The target is a phage tail assembly chaperone-like domain-containing protein from Alteromonadales.

Target sequence: MESQVSDFENQMPAEQLLAESKWATVKAIRDAHLKATDWVVVKHQEVGEALPEEFVAYRQALRDIPQTFDNPDEVVWPQKPAI

Starting antibody Fv, numbered sequentially along each chain: VH: EVQLVESGGGLVQPGGSLRLSCAASGFSLSRFYMNWVRQAPGKGLEWVGEIESEDDGGTTHYAESVKGRFTISRDDSKNSLYLQMNSLKTEDTAVYYCARQKAIIVGPYATVKTLDPWGQGTTVTVSS VL: DIVMTQTPLSLSVTPGQPASISCKSSQSLVYSDGYNRLNWVLQKPGQSPQRLIYEASTRFSGVPDRFSGSGSGTDFTLKISRVEAEDVGVYYCMQMKGLPTFGQGTKLEIK

Predicted structure:
Amino acid sequence: MESQVSDFENQMPAEQLLAESKWATVKAIRDAHLKATDWVVVKHQEVGEALPEEFVAYRQALRDIPQTFDNPDEVVWPQKPAI
Amino acid sequence: EVQLVESGGGLVQPGGSLRLSCAASGFSLSRFYMNWVRQAPGKGLEWVGEIESEDDGGTTHYAESVKGRFTISRDDSKNSLYLQMNSLKTEDTAVYYCARQKAIIVGPYATVKTLDPWGQGTTVTVSS
Amino acid sequence: DIVMTQTPLSLSVTPGQPASISCKSSQSLVYSDGYNRLNWVLQKPGQSPQRLIYEASTRFSGVPDRFSGSGSGTDFTLKISRVEAEDVGVYYCMQMKGLPTFGQGTKLEIK
């Protein structure tokens, strides 16, 4: 590999780029799970009801995934509450 | 070794401004929500504010006592967190800590949050 | 905001004796899941704060088993079964159900 010193030596190591790519995939999956439960939020807002606490906890656990795990390959997804 | 190191503290007059930095090492800041917490002389800990990860939109939240005067920002490419403090008051005199927000799985639908690690702190003195 | 109230604010203990610190929140720190969003934090003299306990009762790795947390909802207790000299410092409860708030702190001293 022919390198220009400043550009290529400032690149992240390959392990860091792979880890960032895996975290981007984890985030996309997390966002899809959040989107899939948006209807529960909207439904309860339309009838003036609070979101059930198990959905509050579930959606928070989803948001917390990047801060819960050090290794993206070891992510364990929270279980979606019934209904 | 995961570490947070604050810097930028000093003496400033009321109405002045100061910018604090928090340098992270041993982990990538980009995944984490980050917090500022302060401690006035002889007093307890007071939460100042948080910033969410860039991936979650980088949204900030502030204690009412600093809202409109303080701004938290992050630069994940430099692994650094910042606190811009404007319109400083004598009651802002404190040691300022940055702290990383972590989450811990406790149940099938649930996490709980903690702050770990904490930095060593940087001292801000607002005095005429 | 969730207000956290600690008692006592100061505690002087003979080495080897137990200590007990109370923390009360203005709102429940649990959702229907039963998990308390309460942390205990220690600030030793001249040091930054350090973690002790999460989820009201679970010790972080490296925390001695003489520290125990209990309680649920709004009423929480930190106990030290046999106080040692290294335990001196200020103990804070901290909730993270909402935006973080701290108790006033309890200063533990050896007499």

All structures and binding effects described here are computed predictions rather than laboratory measurements.

## Step 1: Heavy-chain R31A/light-chain S32Y

Heavy-chain Arg31 rests against target Trp23 and Pro66 and hydrogen-bonds to the backbone of Pro66 and Phe69, while light-chain Ser32 contacts target Glu53. For the R31A/S32Y variant, predicted affinity declines sharply, and the starting design remains the parent sequence. No reliable complex emerges. Losing the arginine contacts is a plausible cause, but this step cannot separate the replacements.

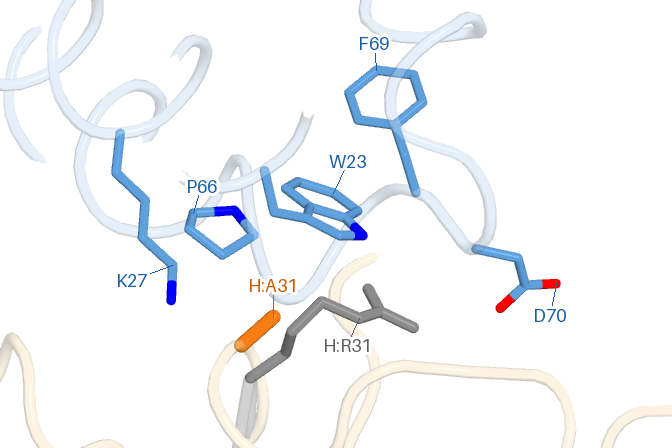
Heavy-chain R31A, with the old side chain gray, the new one orange, and target residues including Trp23, Pro66 and Phe69 blue. Each close-up shows one of several predicted models, with close polar atoms joined by dashes; the discussion ignores those that don't recur across predictions.

## Step 2: Heavy-chain K102L

Lys102 in CDR-H3 only grazes target Gln67 and Asp70. The model suggests that K102L leaves affinity lower than before, and it is dropped. The variant has no dependable bound structure, and the faint original contacts do not explain the decline.

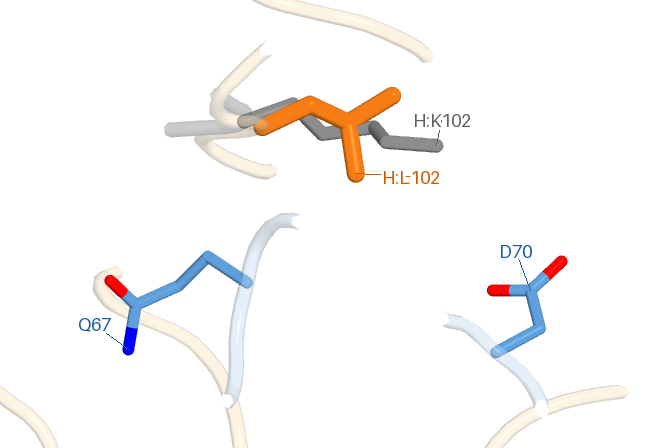
Heavy-chain K102L with target Gln67 and Asp70.

## Step 3: Heavy-chain D56Y/Y109R

Asp56 in CDR-H2 forms a salt bridge with target Arg30, and Tyr109 in CDR-H3 lies against target Tyr58, Gln79 and Pro81. D56Y/Y109R appears to improve predicted binding, and both replacements enter the parent sequence.

Tyr56 hydrogen-bonds to target Arg30 and packs against Arg30 and Arg63. Arg109 contacts target Glu54, Tyr58 and Pro81 and bonds to the Gln79 backbone. Heavy-chain Glu52 and Asp55 gain salt bridges to target Arg63 and Arg30, respectively. An aromatic ring may suit these flat arginine groups, although neither replacement is isolated here.

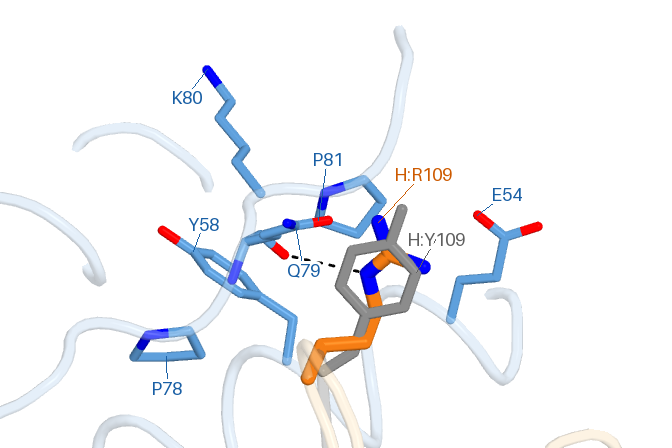
Heavy-chain Y109R with target Glu54, Tyr58, Gln79 and Pro81.

## Step 4: Heavy-chain R31Q/Y56D

Heavy-chain Arg31 engages target Trp23, Pro66 and Phe69, and heavy-chain Tyr56 covers target Arg30 and Arg63. When R31Q/Y56D is put into the binder, computed affinity falls steeply, and the pair is discarded. Gln31 keeps Trp23 but loses the bonds to Pro66 and Phe69, and Asp56 scarcely reaches the target. Heavy-chain Tyr33 also loses its backbone bond to target Gln67. Either replacement could be responsible.

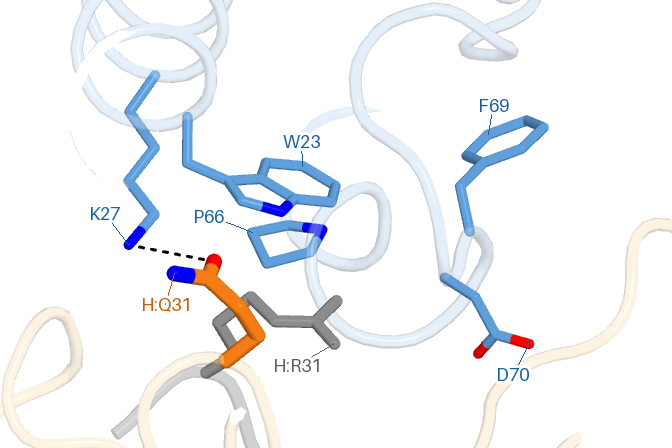
Heavy-chain R31Q with target Trp23, Pro66 and Phe69.

## Step 5: Light-chain S32A

Ser32 in CDR-L1 hydrogen-bonds to target Glu53 through both backbone and side chain. Relative to the parent sequence, S32A seems to leave modelled complex formation essentially unaffected and is not kept. Alanine preserves the backbone bond, suggesting that the hydroxyl is dispensable.

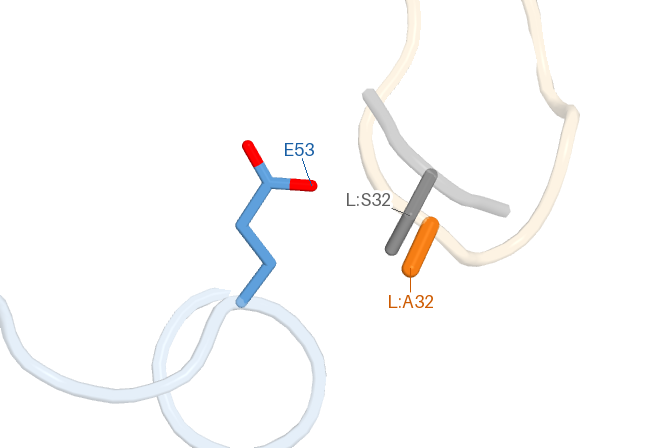
Light-chain S32A with target Glu53.

## Step 6: Heavy-chain T111R

Thr111 in CDR-H3 touches target Ala61 and hydrogen-bonds to Asp64. For the T111R variant, predicted affinity holds about steady, and threonine stays. Arg111 keeps the Ala61 contact but forms no bond to Asp64. Heavy-chain Arg109 gains packing against target Ala57 and Gln79, which may offset losses here and elsewhere.

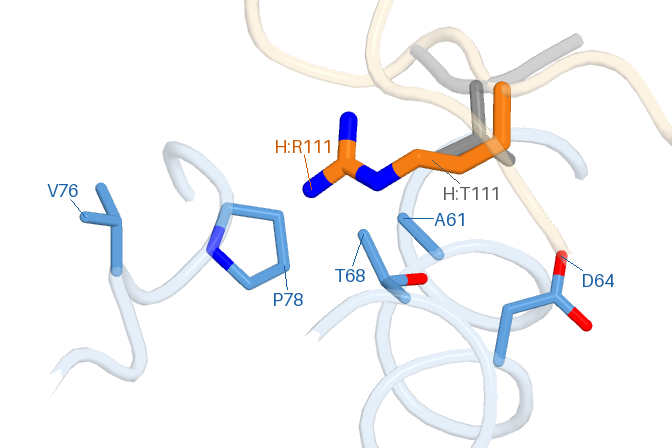
Heavy-chain T111R with target Ala61, Asp64 and Thr68.

## Step 7: Light-chain S32Y

Light-chain Ser32, bonded to target Glu53, now becomes tyrosine on its own. The model suggests that S32Y leaves affinity roughly where it was, so serine stays. Tyr32 keeps the backbone bond and lies against target Glu53 and Glu54. This tolerance points to heavy-chain R31A as the damaging replacement in step 1, although the parent sequence differs.

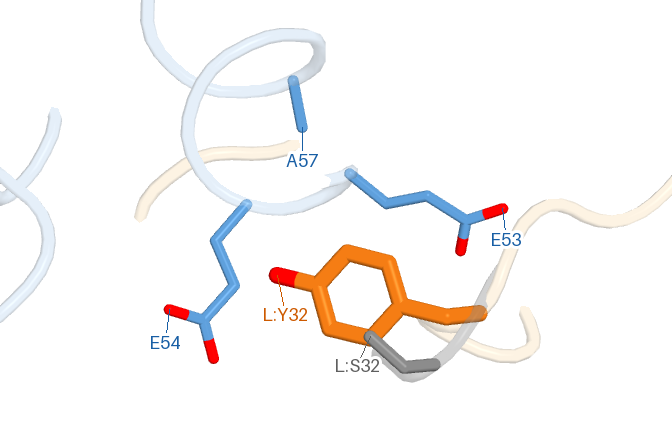
Light-chain S32Y with target Glu53, Glu54 and Ala57.

## Step 8: Heavy-chain K113R

Lys113 in CDR-H3 makes only marginal contact with target Gln60 and Asp64. K113R appears to improve computed binding and joins the parent sequence.

Arg113 packs against both residues and forms a salt bridge with Asp64, while heavy-chain Gln101 gains contact with target Gln67. Since the charge is unchanged, arginine's longer reach and broader hydrogen-bonding group probably account for the gain. They seem to outweigh the nearby positive charge of target Arg63 and the loss of its salt bridge with heavy-chain Glu52.

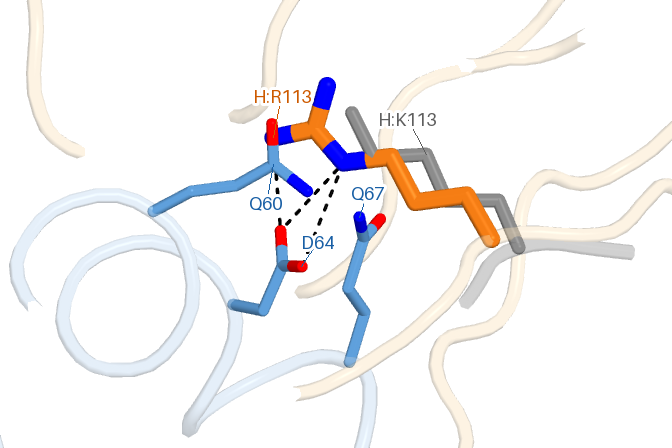
Heavy-chain K113R with target Gln60, Asp64 and Gln67.

## Step 9: Light-chain D33S

Asp33 in CDR-L1 merely brushes target Ala57. With D33S in the binder, predicted affinity holds, and the parent sequence is unchanged. Ser33 makes no persistent target contact, consistent with a peripheral position that contributes little.

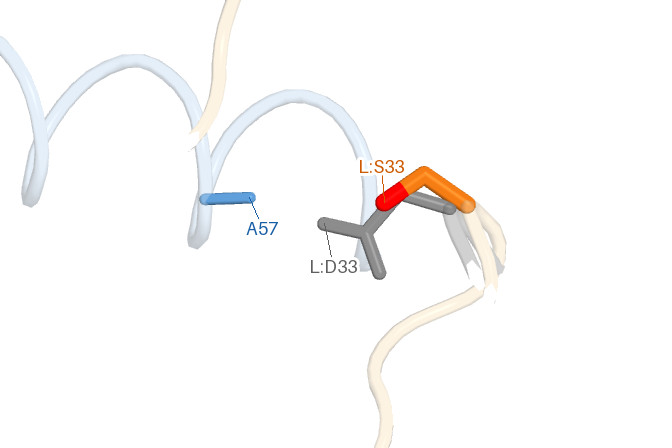
Light-chain D33S with target Ala57.

## Step 10: Heavy-chain R109Y

Heavy-chain Arg109 sits against target Tyr58 and Pro81 and bonds to the Gln79 backbone. Relative to the parent sequence, the reversion R109Y seems to leave predicted complex formation about the same, and arginine stays. Tyr109 loses that bond but packs against target Glu54 and Tyr58. The near equivalence suggests that D56Y supplies most of the gain in step 3.

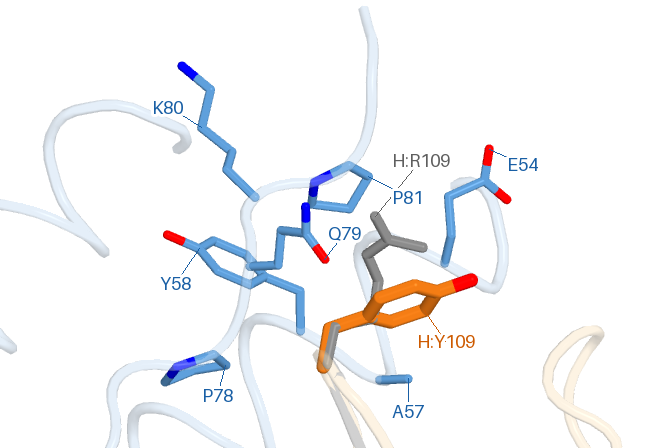
Heavy-chain R109Y with target Glu54, Tyr58, Gln79 and Pro81.

## Step 11: Heavy-chain R113Q

Heavy-chain Arg113 contacts target Gln60 and pairs with Asp64. For the R113Q variant, modelled affinity declines greatly, and the replacement is rejected. Gln113 still hydrogen-bonds to Asp64, but a neutral amide apparently cannot substitute for the salt bridge. Heavy-chain Tyr33 and Gln101 also lose contacts with target Gln67, which may add to the cost.

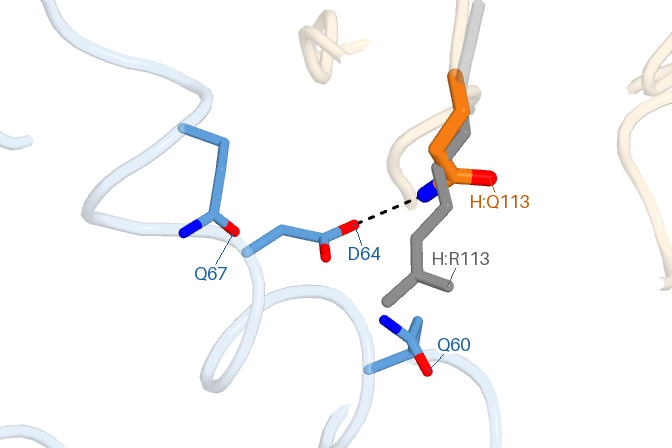
Heavy-chain R113Q with target Gln60, Asp64 and Gln67.

## Step 12: Light-chain Y31V

Tyr31 in CDR-L1 lies along a target helix at Glu53, Val56 and Ala57. The model suggests that Y31V leaves affinity lower than before, so tyrosine is retained. Val31 has no stable target contact, probably because it is too short to span the gap that the ring fills.

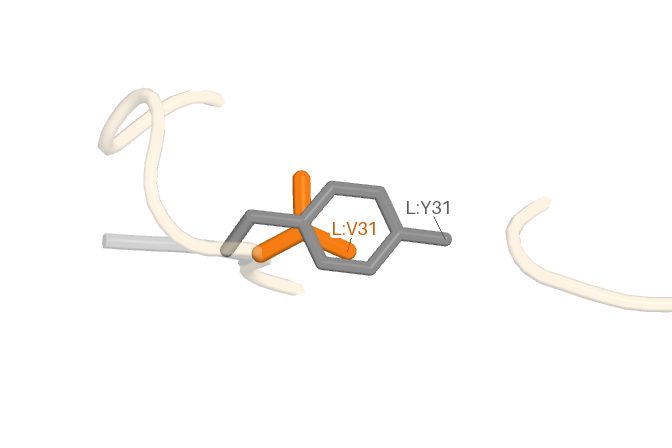
Light-chain Y31V, with the old binder overlaid on the new pose and no target residue near enough to draw.

## Step 13: Heavy-chain D55W/R109G

Heavy-chain Asp55 touches target Lys27 and pairs with Arg30, while heavy-chain Arg109 contacts target Tyr58, Gln79 and Pro81. D55W/R109G appears to have little effect on predicted binding and is not adopted. Trp55 spreads over target Trp23, Val26, Lys27, Arg30 and Pro66, but Gly109 hardly meets the target and heavy-chain Tyr56 loses its hold on Arg30. Gains and losses may cancel.

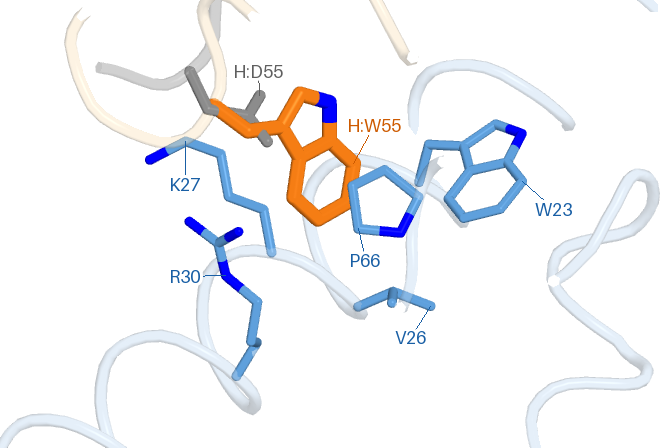
Heavy-chain D55W with target Trp23, Val26, Lys27, Arg30 and Pro66.

## Step 14: Heavy-chain Y56W

Heavy-chain Tyr56 rests on target Arg30 and hydrogen-bonds to it. When Y56W is introduced, computed affinity rises, and the variant becomes the parent sequence. Trp56 gives up the hydrogen bond but covers target Arg30, Leu34 and Arg63. The larger ring likely suits this patch because it can lie against both arginines while reaching the nonpolar leucine.

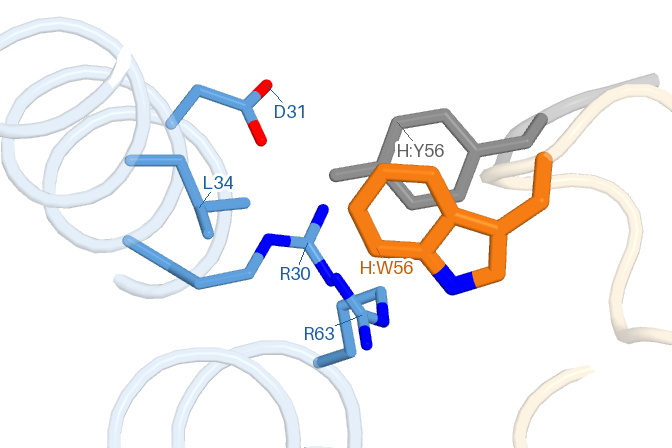
Heavy-chain Y56W with target Arg30, Asp31, Leu34 and Arg63.

## Step 15: Heavy-chain I105L

Ile105 in CDR-H3 packs against target Thr68 and Phe69. Relative to the parent sequence, I105L seems to leave modelled complex formation largely unaffected and is not carried forward. Leu105 shifts to target Val76, apparently trading one nonpolar contact for another. A new salt bridge between heavy-chain Lys102 and target Asp70 brings no evident net benefit.

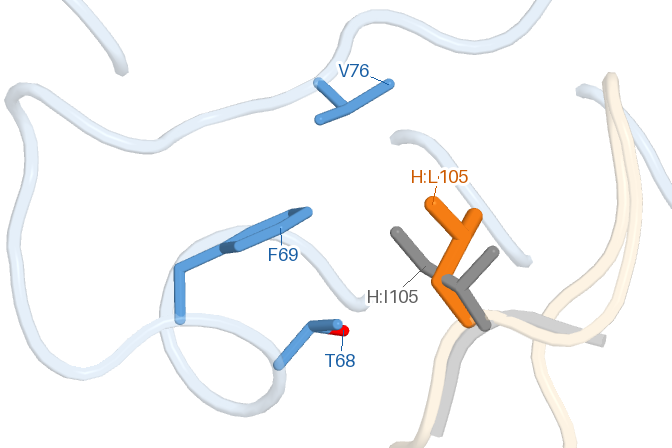
Heavy-chain I105L with target Thr68, Phe69 and Val76.

## Step 16: Heavy-chain R31V/R113Q

Heavy-chain Arg31 touches target Trp23 and bonds to the Pro66 and Phe69 backbone, while heavy-chain Arg113 pairs with target Asp64. For the R31V/R113Q variant, predicted affinity declines severely, and both arginines stay. Val31 contacts target Pro66 and Gln67 but loses Trp23 and the original hydrogen bonds. Gln113 again offers Asp64 only a hydrogen bond. Because R113Q alone causes a large drop, the share due to R31V is unknown.

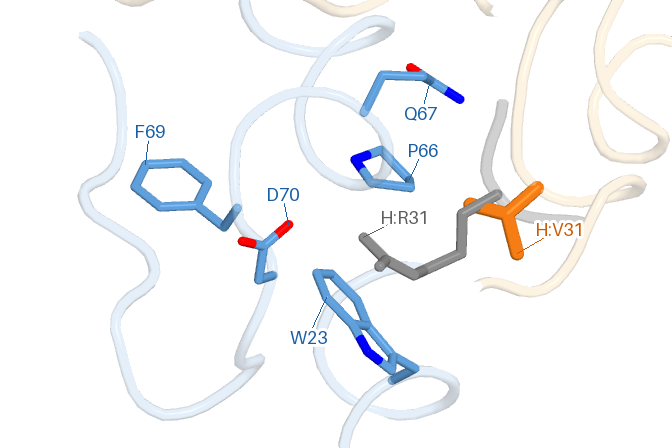
Heavy-chain R31V with target Trp23, Pro66, Gln67 and Phe69.

## Step 17: Heavy-chain F32W/Y33W

Phe32 and Tyr33 in CDR-H1 both press against target Gln67, and the Tyr33 backbone hydrogen-bonds to it. The model suggests that F32W/Y33W leaves affinity far lower than before, and the pair is discarded. The tryptophans preserve those contacts, but heavy-chain Gln101 loses its hold on Gln67 and heavy-chain Asp55 loses a salt bridge to target Lys27. The bulkier rings may displace neighboring loops, though neither can be singled out.

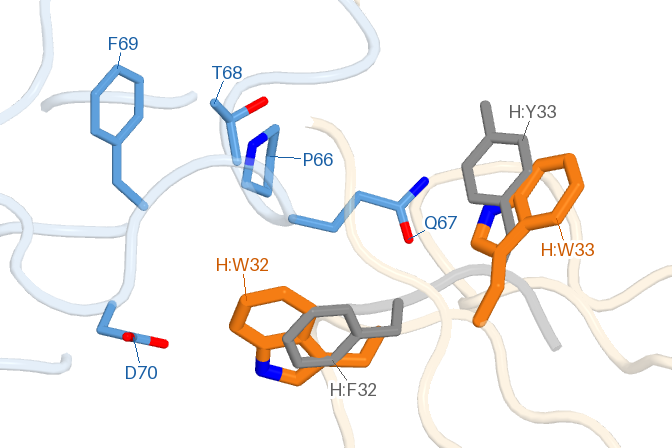
Heavy-chain F32W/Y33W with target Pro66, Gln67 and Thr68.

## Final design and target preferences

The best design is the step 14 variant, carrying heavy-chain D56W/Y109R/K113R. It has a confidently modelled interface and is predicted to bind far better than the starting antibody.

Final sequence: VH: EVQLVESGGGLVQPGGSLRLSCAASGFSLSRFYMNWVRQAPGKGLEWVGEIESEDWGGTTHYAESVKGRFTISRDDSKNSLYLQMNSLKTEDTAVYYCARQKAIIVGPRATVRTLDPWGQGTTVTVSS VL: DIVMTQTPLSLSVTPGQPASISCKSSQSLVYSDGYNRLNWVLQKPGQSPQRLIYEASTRFSGVPDRFSGSGSGTDFTLKISRVEAEDVGVYYCMQMKGLPTFGQGTKLEIK

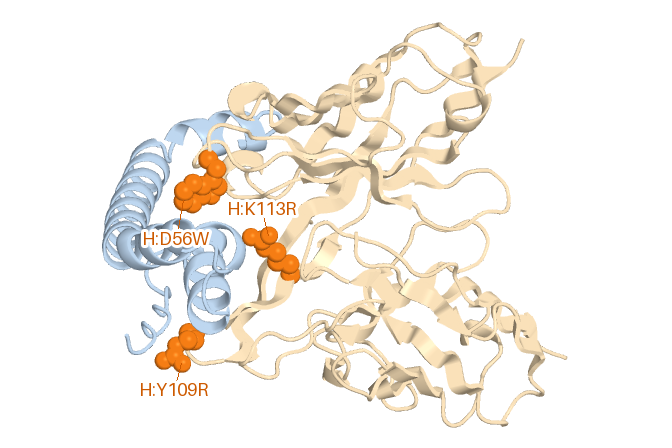
The final complex, with the target pale blue, the binder pale orange, and side chains that differ from the start as orange spheres.

The predictions favor an interface carried mainly by the heavy chain, with arginine at position 113 to pair with target Asp64 and a large aromatic at 56 to cover target Arg30, Leu34 and Arg63. They also favor keeping heavy-chain Arg31 against target Trp23, Pro66 and Phe69, although that evidence comes from paired replacements. Heavy-chain Phe32, Tyr33, Gln101 and Ala103 surround target Gln67, and several large predicted losses coincide with disruption of this cluster. Light-chain position 31 appears to need the reach of a side chain such as tyrosine.

Heavy-chain positions 105, 109 and 111 and light-chain positions 32 and 33 tolerate the single replacements tried, without predicted gain. The predictions disfavor removing the charge at heavy-chain 31, 102 or 113, shortening light-chain Tyr31, and enlarging heavy-chain Phe32 and Tyr33 together.